# Designing a minibinder against a bacterial M15C peptidase domain

The target is a bacterial protein containing a peptidase M15C domain. The site combines helices and loops with a little strand. It includes two methionines, M86 and M91, and many charged residues, among them E77, R80, E84, D88, D90 and E94.

Target sequence: MTMFSKSHITPSVFDRIKGLSFKDNCTVPLDTLMYLTVPHYNFDNKTEAGEIIVNTAIADAVLDIFKELFEKRYPIEHIRLIDEYMADDDMSMEANNSSAFNFRTIAGTDRLSRHATGLAIDINPLYNPYVMGNVVQPQSGRPYVDRSLDFPHKITHDDDCFKAFSRHGFSWGGDWGDRKDYQHFEIAI

The binder has 66 residues and meets the site with two helices and their connecting loop.

Starting sequence: RDDDDDDYARALIERVLAKFDARAPRLSEENQRRFLPALREFVRRLLRLRRARRASGRSGRRRFFQ

Backbone model:
């Protein structure tokens, strides 16, 4: 079984992210990013070796969160570097991939996403879509927009995922006022 | 209409394949190995979406990519 671990970005990991999540114009110093390995239970209740890149400032907190989720057998379908999806957010979300670092702006703006500095993590995005007006991302998440319905993998205030992130100082996009991002946990540091 | 969902899926597949083709000479061996399973998984999900759309008849697609 893969161990919970952290490391600075090695040359081999950099080869995977260069020109993808770590864009050619990336302004984020590479030494502020930390590569984590995090075992998790998938949707078949089998263990998988997850990989995620986060800001060094939150690496220990994120490891502790995933340790809690692992002990509870909290199902997460995939934890893969977004670079496996050519750093395409829609493809990653459509695959229900949980991820963090991707150097990008917030859609429709020139402001950097919290993901751009590795300070945000998305969990099970297919069942926990981003919703603003008629916009739903991923688009296949439309059946899960109505949170009053009973369906699996829904993040709520009673959910073990919410509790673990909340205990470590993360705020949840499901609590936002003018839009909802039910997959999204971020932290201000 | 269901055509919007098909257009979304086609555009997404075409966009991601274009990114892959442009990067292929420089992609790590690991990323190359992992990409085909990811694309296959998306296509399977698309086929399920086409079946689900028949029950709904609903249009409602929006997206913000090129």
């Amino acid at each position: 079984m893969t161990m919970f671990s952290k490391s600075h970005i090695t040359p081999s990991v950099f080869d995977r992210i260069k020109g993808l999540s770590f864009k050619d114009n990336c302004t984020v110093p590479l030494d502020t990013l930390m590569y984590l390995t995090v075992p998790h239970y998938n949707f078949d209740n089998k263990t998988e070796a997850g990989e995620i890149i986060v800001n060094t400032a939150i690496a220990d907190a994120v490891l502790d969160i995933f340790k809690e989720l692992f002990e509870k057998r909290y199902p997460i379908e995939h934890i893969r570097l977004i670079d496996e999806y050519m750093a395409d957010d829609d493809m990653s979300m459509e695959a229900n991939n949980s991820s963090a670092f991707n150097f990008r702006t917030i859609a429709g703006t020139d402001r950097l996403s919290r993901h751009a500095t590795g300070l945000a993590i998305d969990i099970n995005p297919l069942y926990n879509p981003y919703v603003m007006g008629n916009v739903v991302q991923p688009q296949s998440g439309r059946p899960y927009v109505d949170r009053s319905l009973d369906f699996p993998h829904k993040i709520t205030h009673d959910d073990d995922c919410f509790k673990a992130f909340s205990r470590h100082g993360f705020s949840w996009g499901g609590d936002w006022g003018d839009r909802k991002d039910y997959q999204h946990f971020e932290i201000a540091i | 209409r269901d055509d919007d969902d098909d257009d979304y899926a086609r555009a997404l597949i075409e966009r991601v394949l274009a990114k892959f083709d442009a990067r292929a000479p420089r992609l790590s061996e690991e990323n190359q190995r992992r990409f085909l399973p990811a694309l296959r998984e998306f296509v399977r999900r698309l086929l399920r979406l086409r079946r689900a759309r028949r029950a709904s008849g609903r249009s409602g697609r929006r997206r913000f990519f090129q």

All structures and binding outcomes here are computed, not measured. Each mutant is made from and compared with the working design, the best so far. Residues belong to the binder unless identified as the target's.

## The middle of helix 1

L12I with R15L is predicted to diminish binding sharply. L12 packs against target D90 and M91, and R15 forms salt bridges with target D88 and D90, whereas neither replacement keeps a steady contact. The pose shifts, and D5 and Y8 lose their polar contacts. Leucine cannot pair with carboxylates and isoleucine branches closer to the backbone, so either substitution could be responsible.

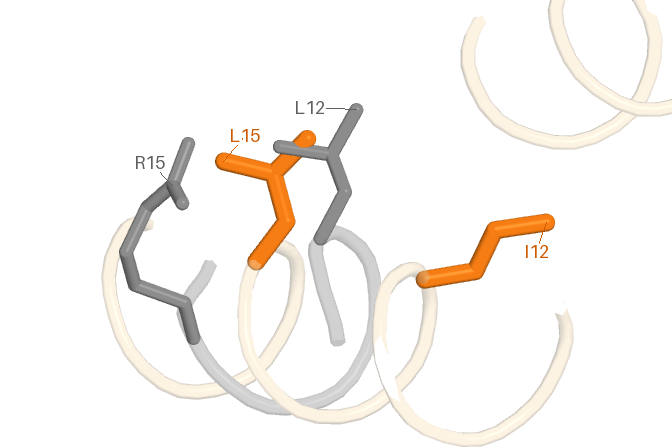
L12I and R15L, with the old binder overlaid on the new pose, old side chains gray and new ones orange; target residues, blue in these close-ups, are too distant to appear. Only one of the repeated predictions is pictured each time, with dashes for its possible hydrogen bonds; the description keeps to bonds found in a majority of the models.

## The connecting loop and the C-terminal end

L27I with F65Y leaves predicted affinity about the same. Isoleucine packs on target M86 as leucine does, suggesting that either aliphatic shape serves in this loop. Neither aromatic residue at position 65 touches the target steadily.

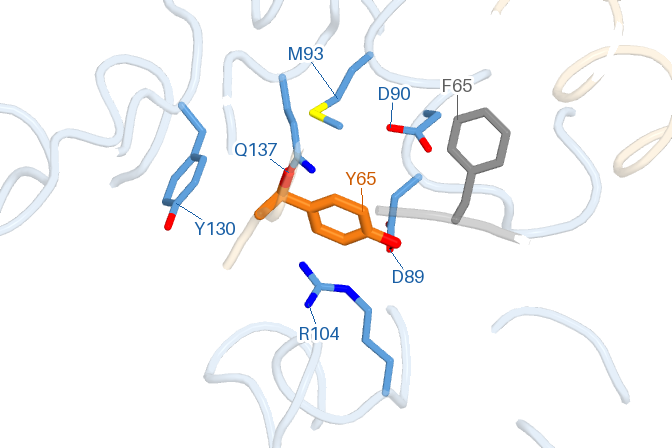
F65Y, with the old binder overlaid on the new pose, and target D89, D90, M93, R104, Y130 and Q137.

For G60Q with R61M, the predicted effect is neutral. These positions, at the end of helix 2 and just beyond it, have no steady target contact before or after.

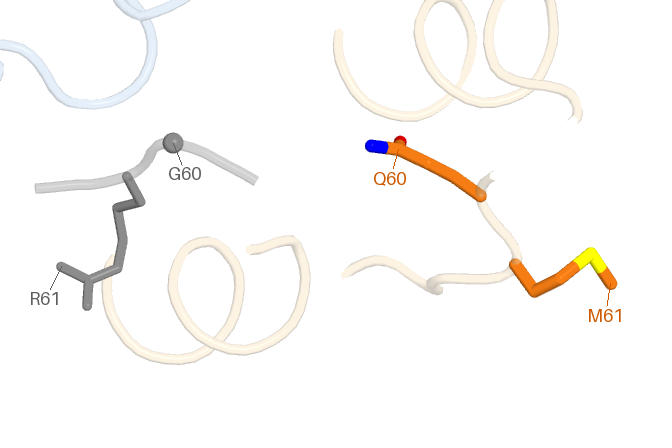
G60Q and R61M, with the old binder overlaid on the new pose and no target residue near enough to draw.

R61L alone is expected to make little difference to affinity. Leucine also stays off the interface, so the charge here appears dispensable.

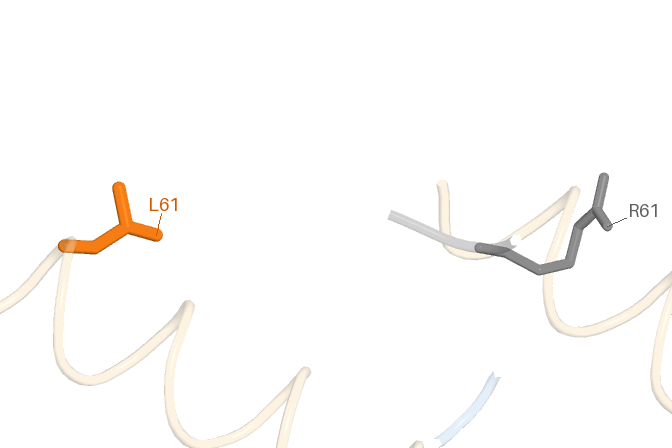
R61L, with the old binder overlaid on the new pose and no target residue in range.

With S28Y, predicted binding is essentially unchanged. The loop serine lies against target D15, and the larger tyrosine also reaches target R16, but that extra contact brings no evident benefit.

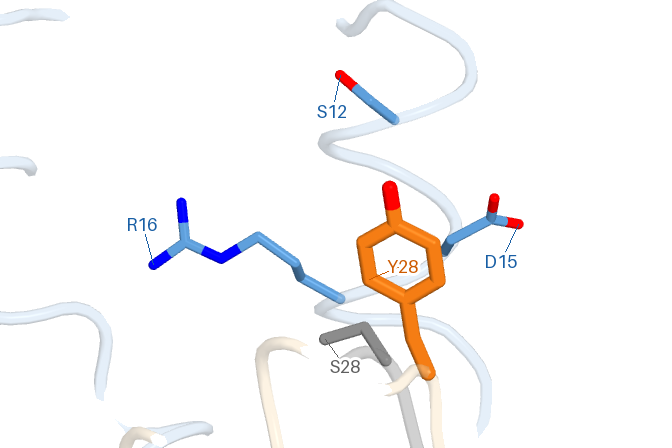
S28Y beside target S12, D15 and R16.

## The two helices across the site

R45Q with R62A has no appreciable predicted effect. In helix 2, R45 forms a salt bridge with target E77 and a hydrogen bond to the backbone of target E94, while glutamine only grazes target E94 and L126. Position 62 makes no steady contact. The arginine's interactions appear expendable, perhaps because exposed charges are also well satisfied by water.

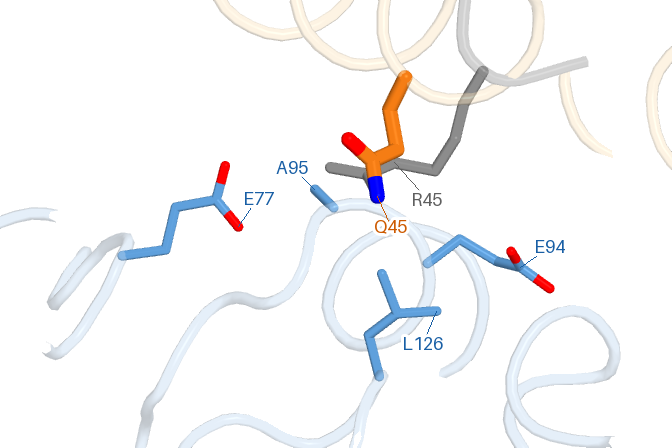
R45Q near target E77, E94, A95 and L126.

Predicted affinity decreases steeply with L12Y and F35N. L12 rests on target D90 and M91, and F35, in helix 2, on target M86; the mutant has no reliable pose. A bulky ring may crowd the first spot and a small amide may leave the second uncovered, but their effects cannot be separated.

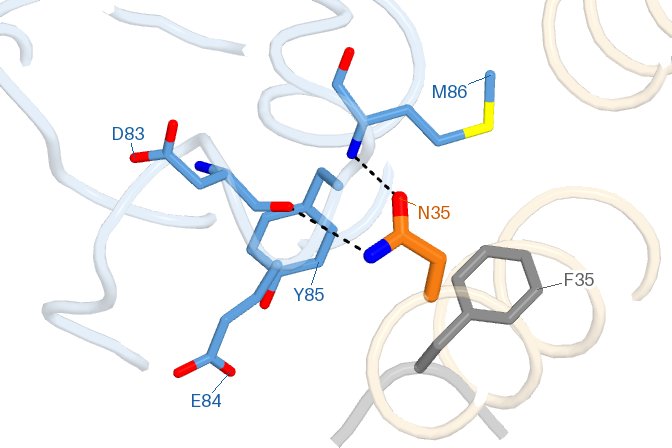
F35N with target D83, E84, Y85 and M86.

F20D is predicted to diminish binding greatly. The phenylalanine in helix 1 packs on target M86, and with aspartate the binder cannot be placed confidently. This single substitution suggests that the methionine needs a nonpolar partner here.

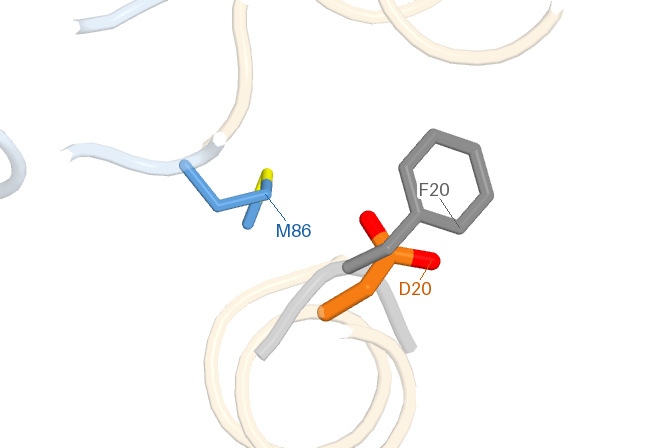
F20D next to target M86.

For F20N with R45L, the predicted effect is strongly negative. The pair removes the ring on target M86 and the charge facing target E77, and no dependable pose emerges. R45L may contribute, but the resemblance to F20D suggests that losing the ring matters even when no charge is introduced.

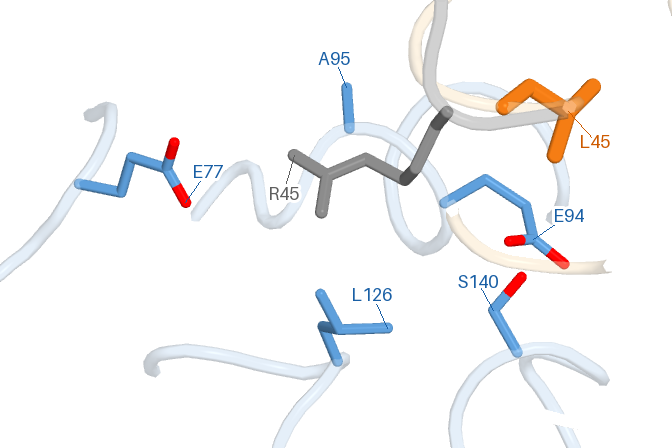
R45L among target E77, E94, A95, L126 and S140.

L49Q with F64L is expected to enhance affinity. In helix 2, L49 only brushes target S140, whereas glutamine hydrogen-bonds to it; position 64 has no steady contact either way. Pairing an amide with the serine is a plausible explanation, though neither substitution is tested alone. This mutant becomes the working design.

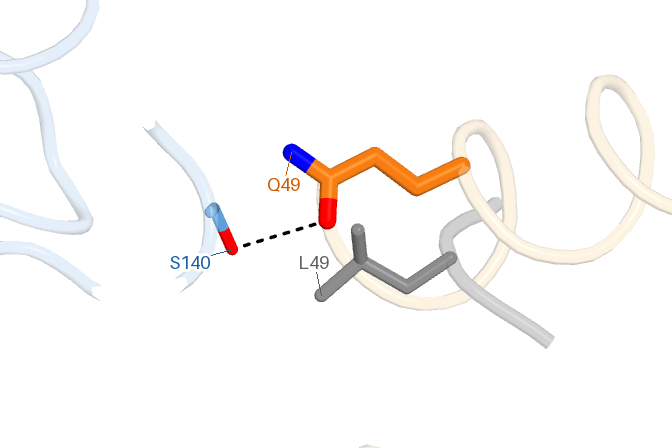
L49Q beside target S140.

Predicted binding is weaker with R23I and R45L. In helix 1, isoleucine keeps the packing of R23 on target G19 and L20 but loses its hydrogen bond to the target's G19 backbone. L45 packs on target E94, giving up the arginine's salt bridge, hydrogen bond and contact with target L126. Since Q45 is tolerated, the cost may lie at position 23, or in placing a hydrophobic residue near acids.

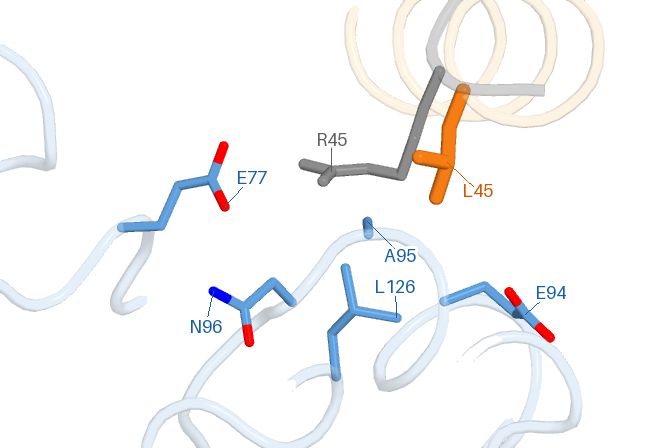
R45L with target E77, E94, A95, N96 and L126.

D5E with F35M leaves predicted affinity roughly level. Early in helix 1, glutamate retains the salt bridge to target R142 but drops the hydrogen bond to target Q139. M35 still packs on target M86 and adds target L20 and E84, so a flexible nonpolar chain seems able to replace the ring. The working design keeps D5 and F35.

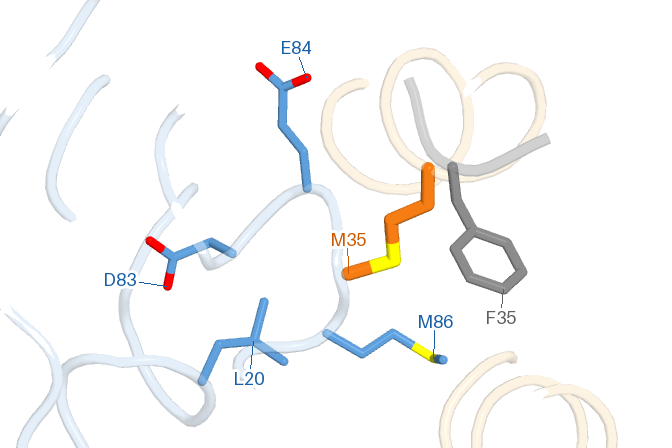
F35M against target L20, D83, E84 and M86.

## Helix 2 and the target's E84 to E94 stretch

P37R is predicted to boost binding. Proline makes no steady contact, while arginine forms a salt bridge with target E84, although it also approaches the like charge of target R80. Contacts from S28 and E30 are lost. The gain may reflect the new charge pair, the removal of a proline from a helix, or both. R37 joins the working design.

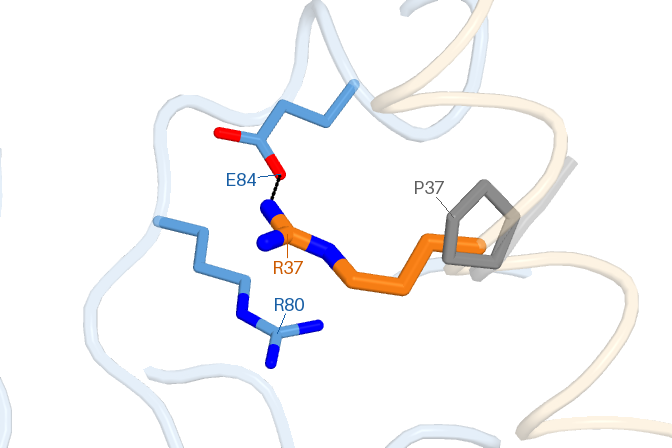
P37R near target R80 and E84.

L12Q with F35R is expected to reduce affinity substantially. Q12 leaves target M91 and scarcely reaches target D90. R35 trades target M86 for packing on target E84 and a hydrogen bond to the backbone of target D83, and D5 loses its salt bridge. The new contacts apparently cannot compensate for removing nonpolar partners from both methionines.

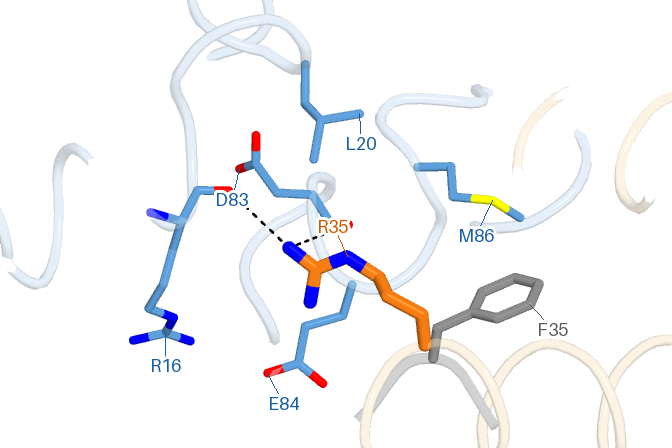
F35R with target R16, L20, D83, E84 and M86.

Predicted affinity increases with R10A and F42L. Position 10, in helix 1, has no steady contact before or after. In helix 2, L42 packs on target M91 and E94 as phenylalanine does, while F35 and L39 gain contact with target M91, and L12 with target E94. The smaller side chain may let its neighbors settle closer, though alanine could also help by favoring a helix. Both substitutions are carried forward.

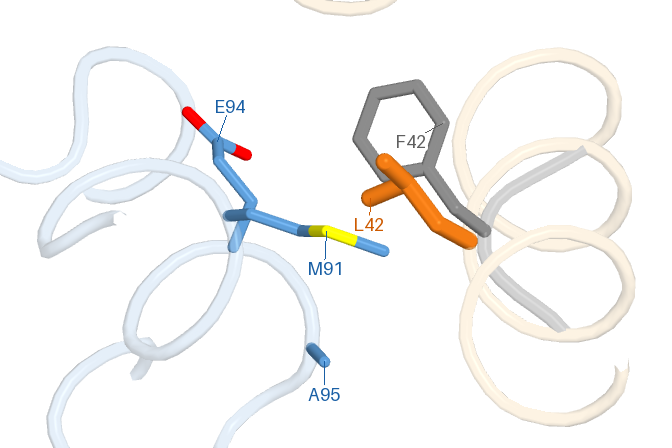
F42L against target M91, E94 and A95.

For L12N with L42N, the predicted effect is negative. Both leucines pack on target M91 and E94, and L12 also on target D90, but the asparagines make only glancing contacts. Short polar side chains probably cover this surface poorly. The working design keeps both leucines.

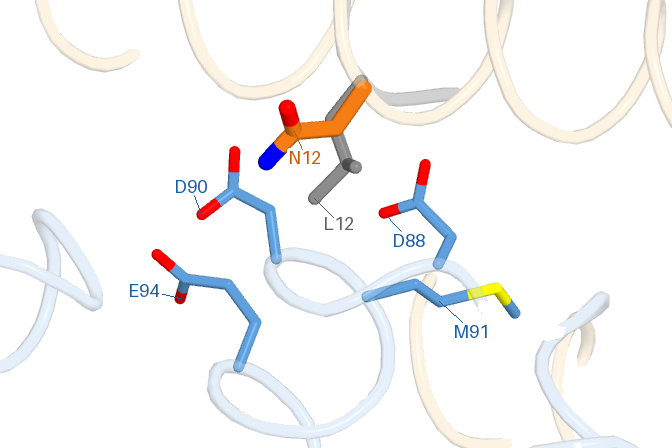
L12N near target D88, D90, M91 and E94.

## What the target wants from a binder

The best design overall carries R10A, P37R, F42L, L49Q and F64L. Its interface is modelled with confidence, and its predicted binding is much stronger than that of the starting design.

Final sequence: RDDDDDDYAAALIERVLAKFDARAPRLSEENQRRFLRALRELVRRLLRQRRARRASGRSGRRRLFQ

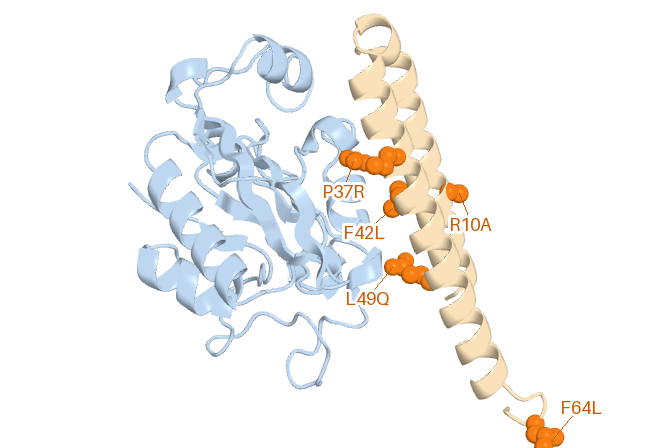
The final complex, with the target pale blue, the binder pale orange and side chains that differ from the start shown as orange spheres.

The predictions favor nonpolar cover for the target's two methionines. F20, L27 and F35 pack on target M86, while L12, V16, F35, L39 and L42 surround target M91. The evidence for F20 is the most direct. Isoleucine is tolerated at position 27 and methionine at 35. Leucine is favored at 12 and 42, though only paired substitutions test these positions.

Around this core, the predictions favor complementary polar groups: R15 facing target D88 and D90, R37 facing target E84, an acid at position 5 facing target R142, and Q49 reaching target S140. R23, which hydrogen-bonds to the target backbone, may be worth keeping, while position 45 accepts arginine or glutamine. The substitutions tried at 28, 60 to 62 and 65 matter little.

The main thing to avoid is a polar or charged residue at 12, 20, 35 or 42, since every mutant containing one has weaker predicted binding.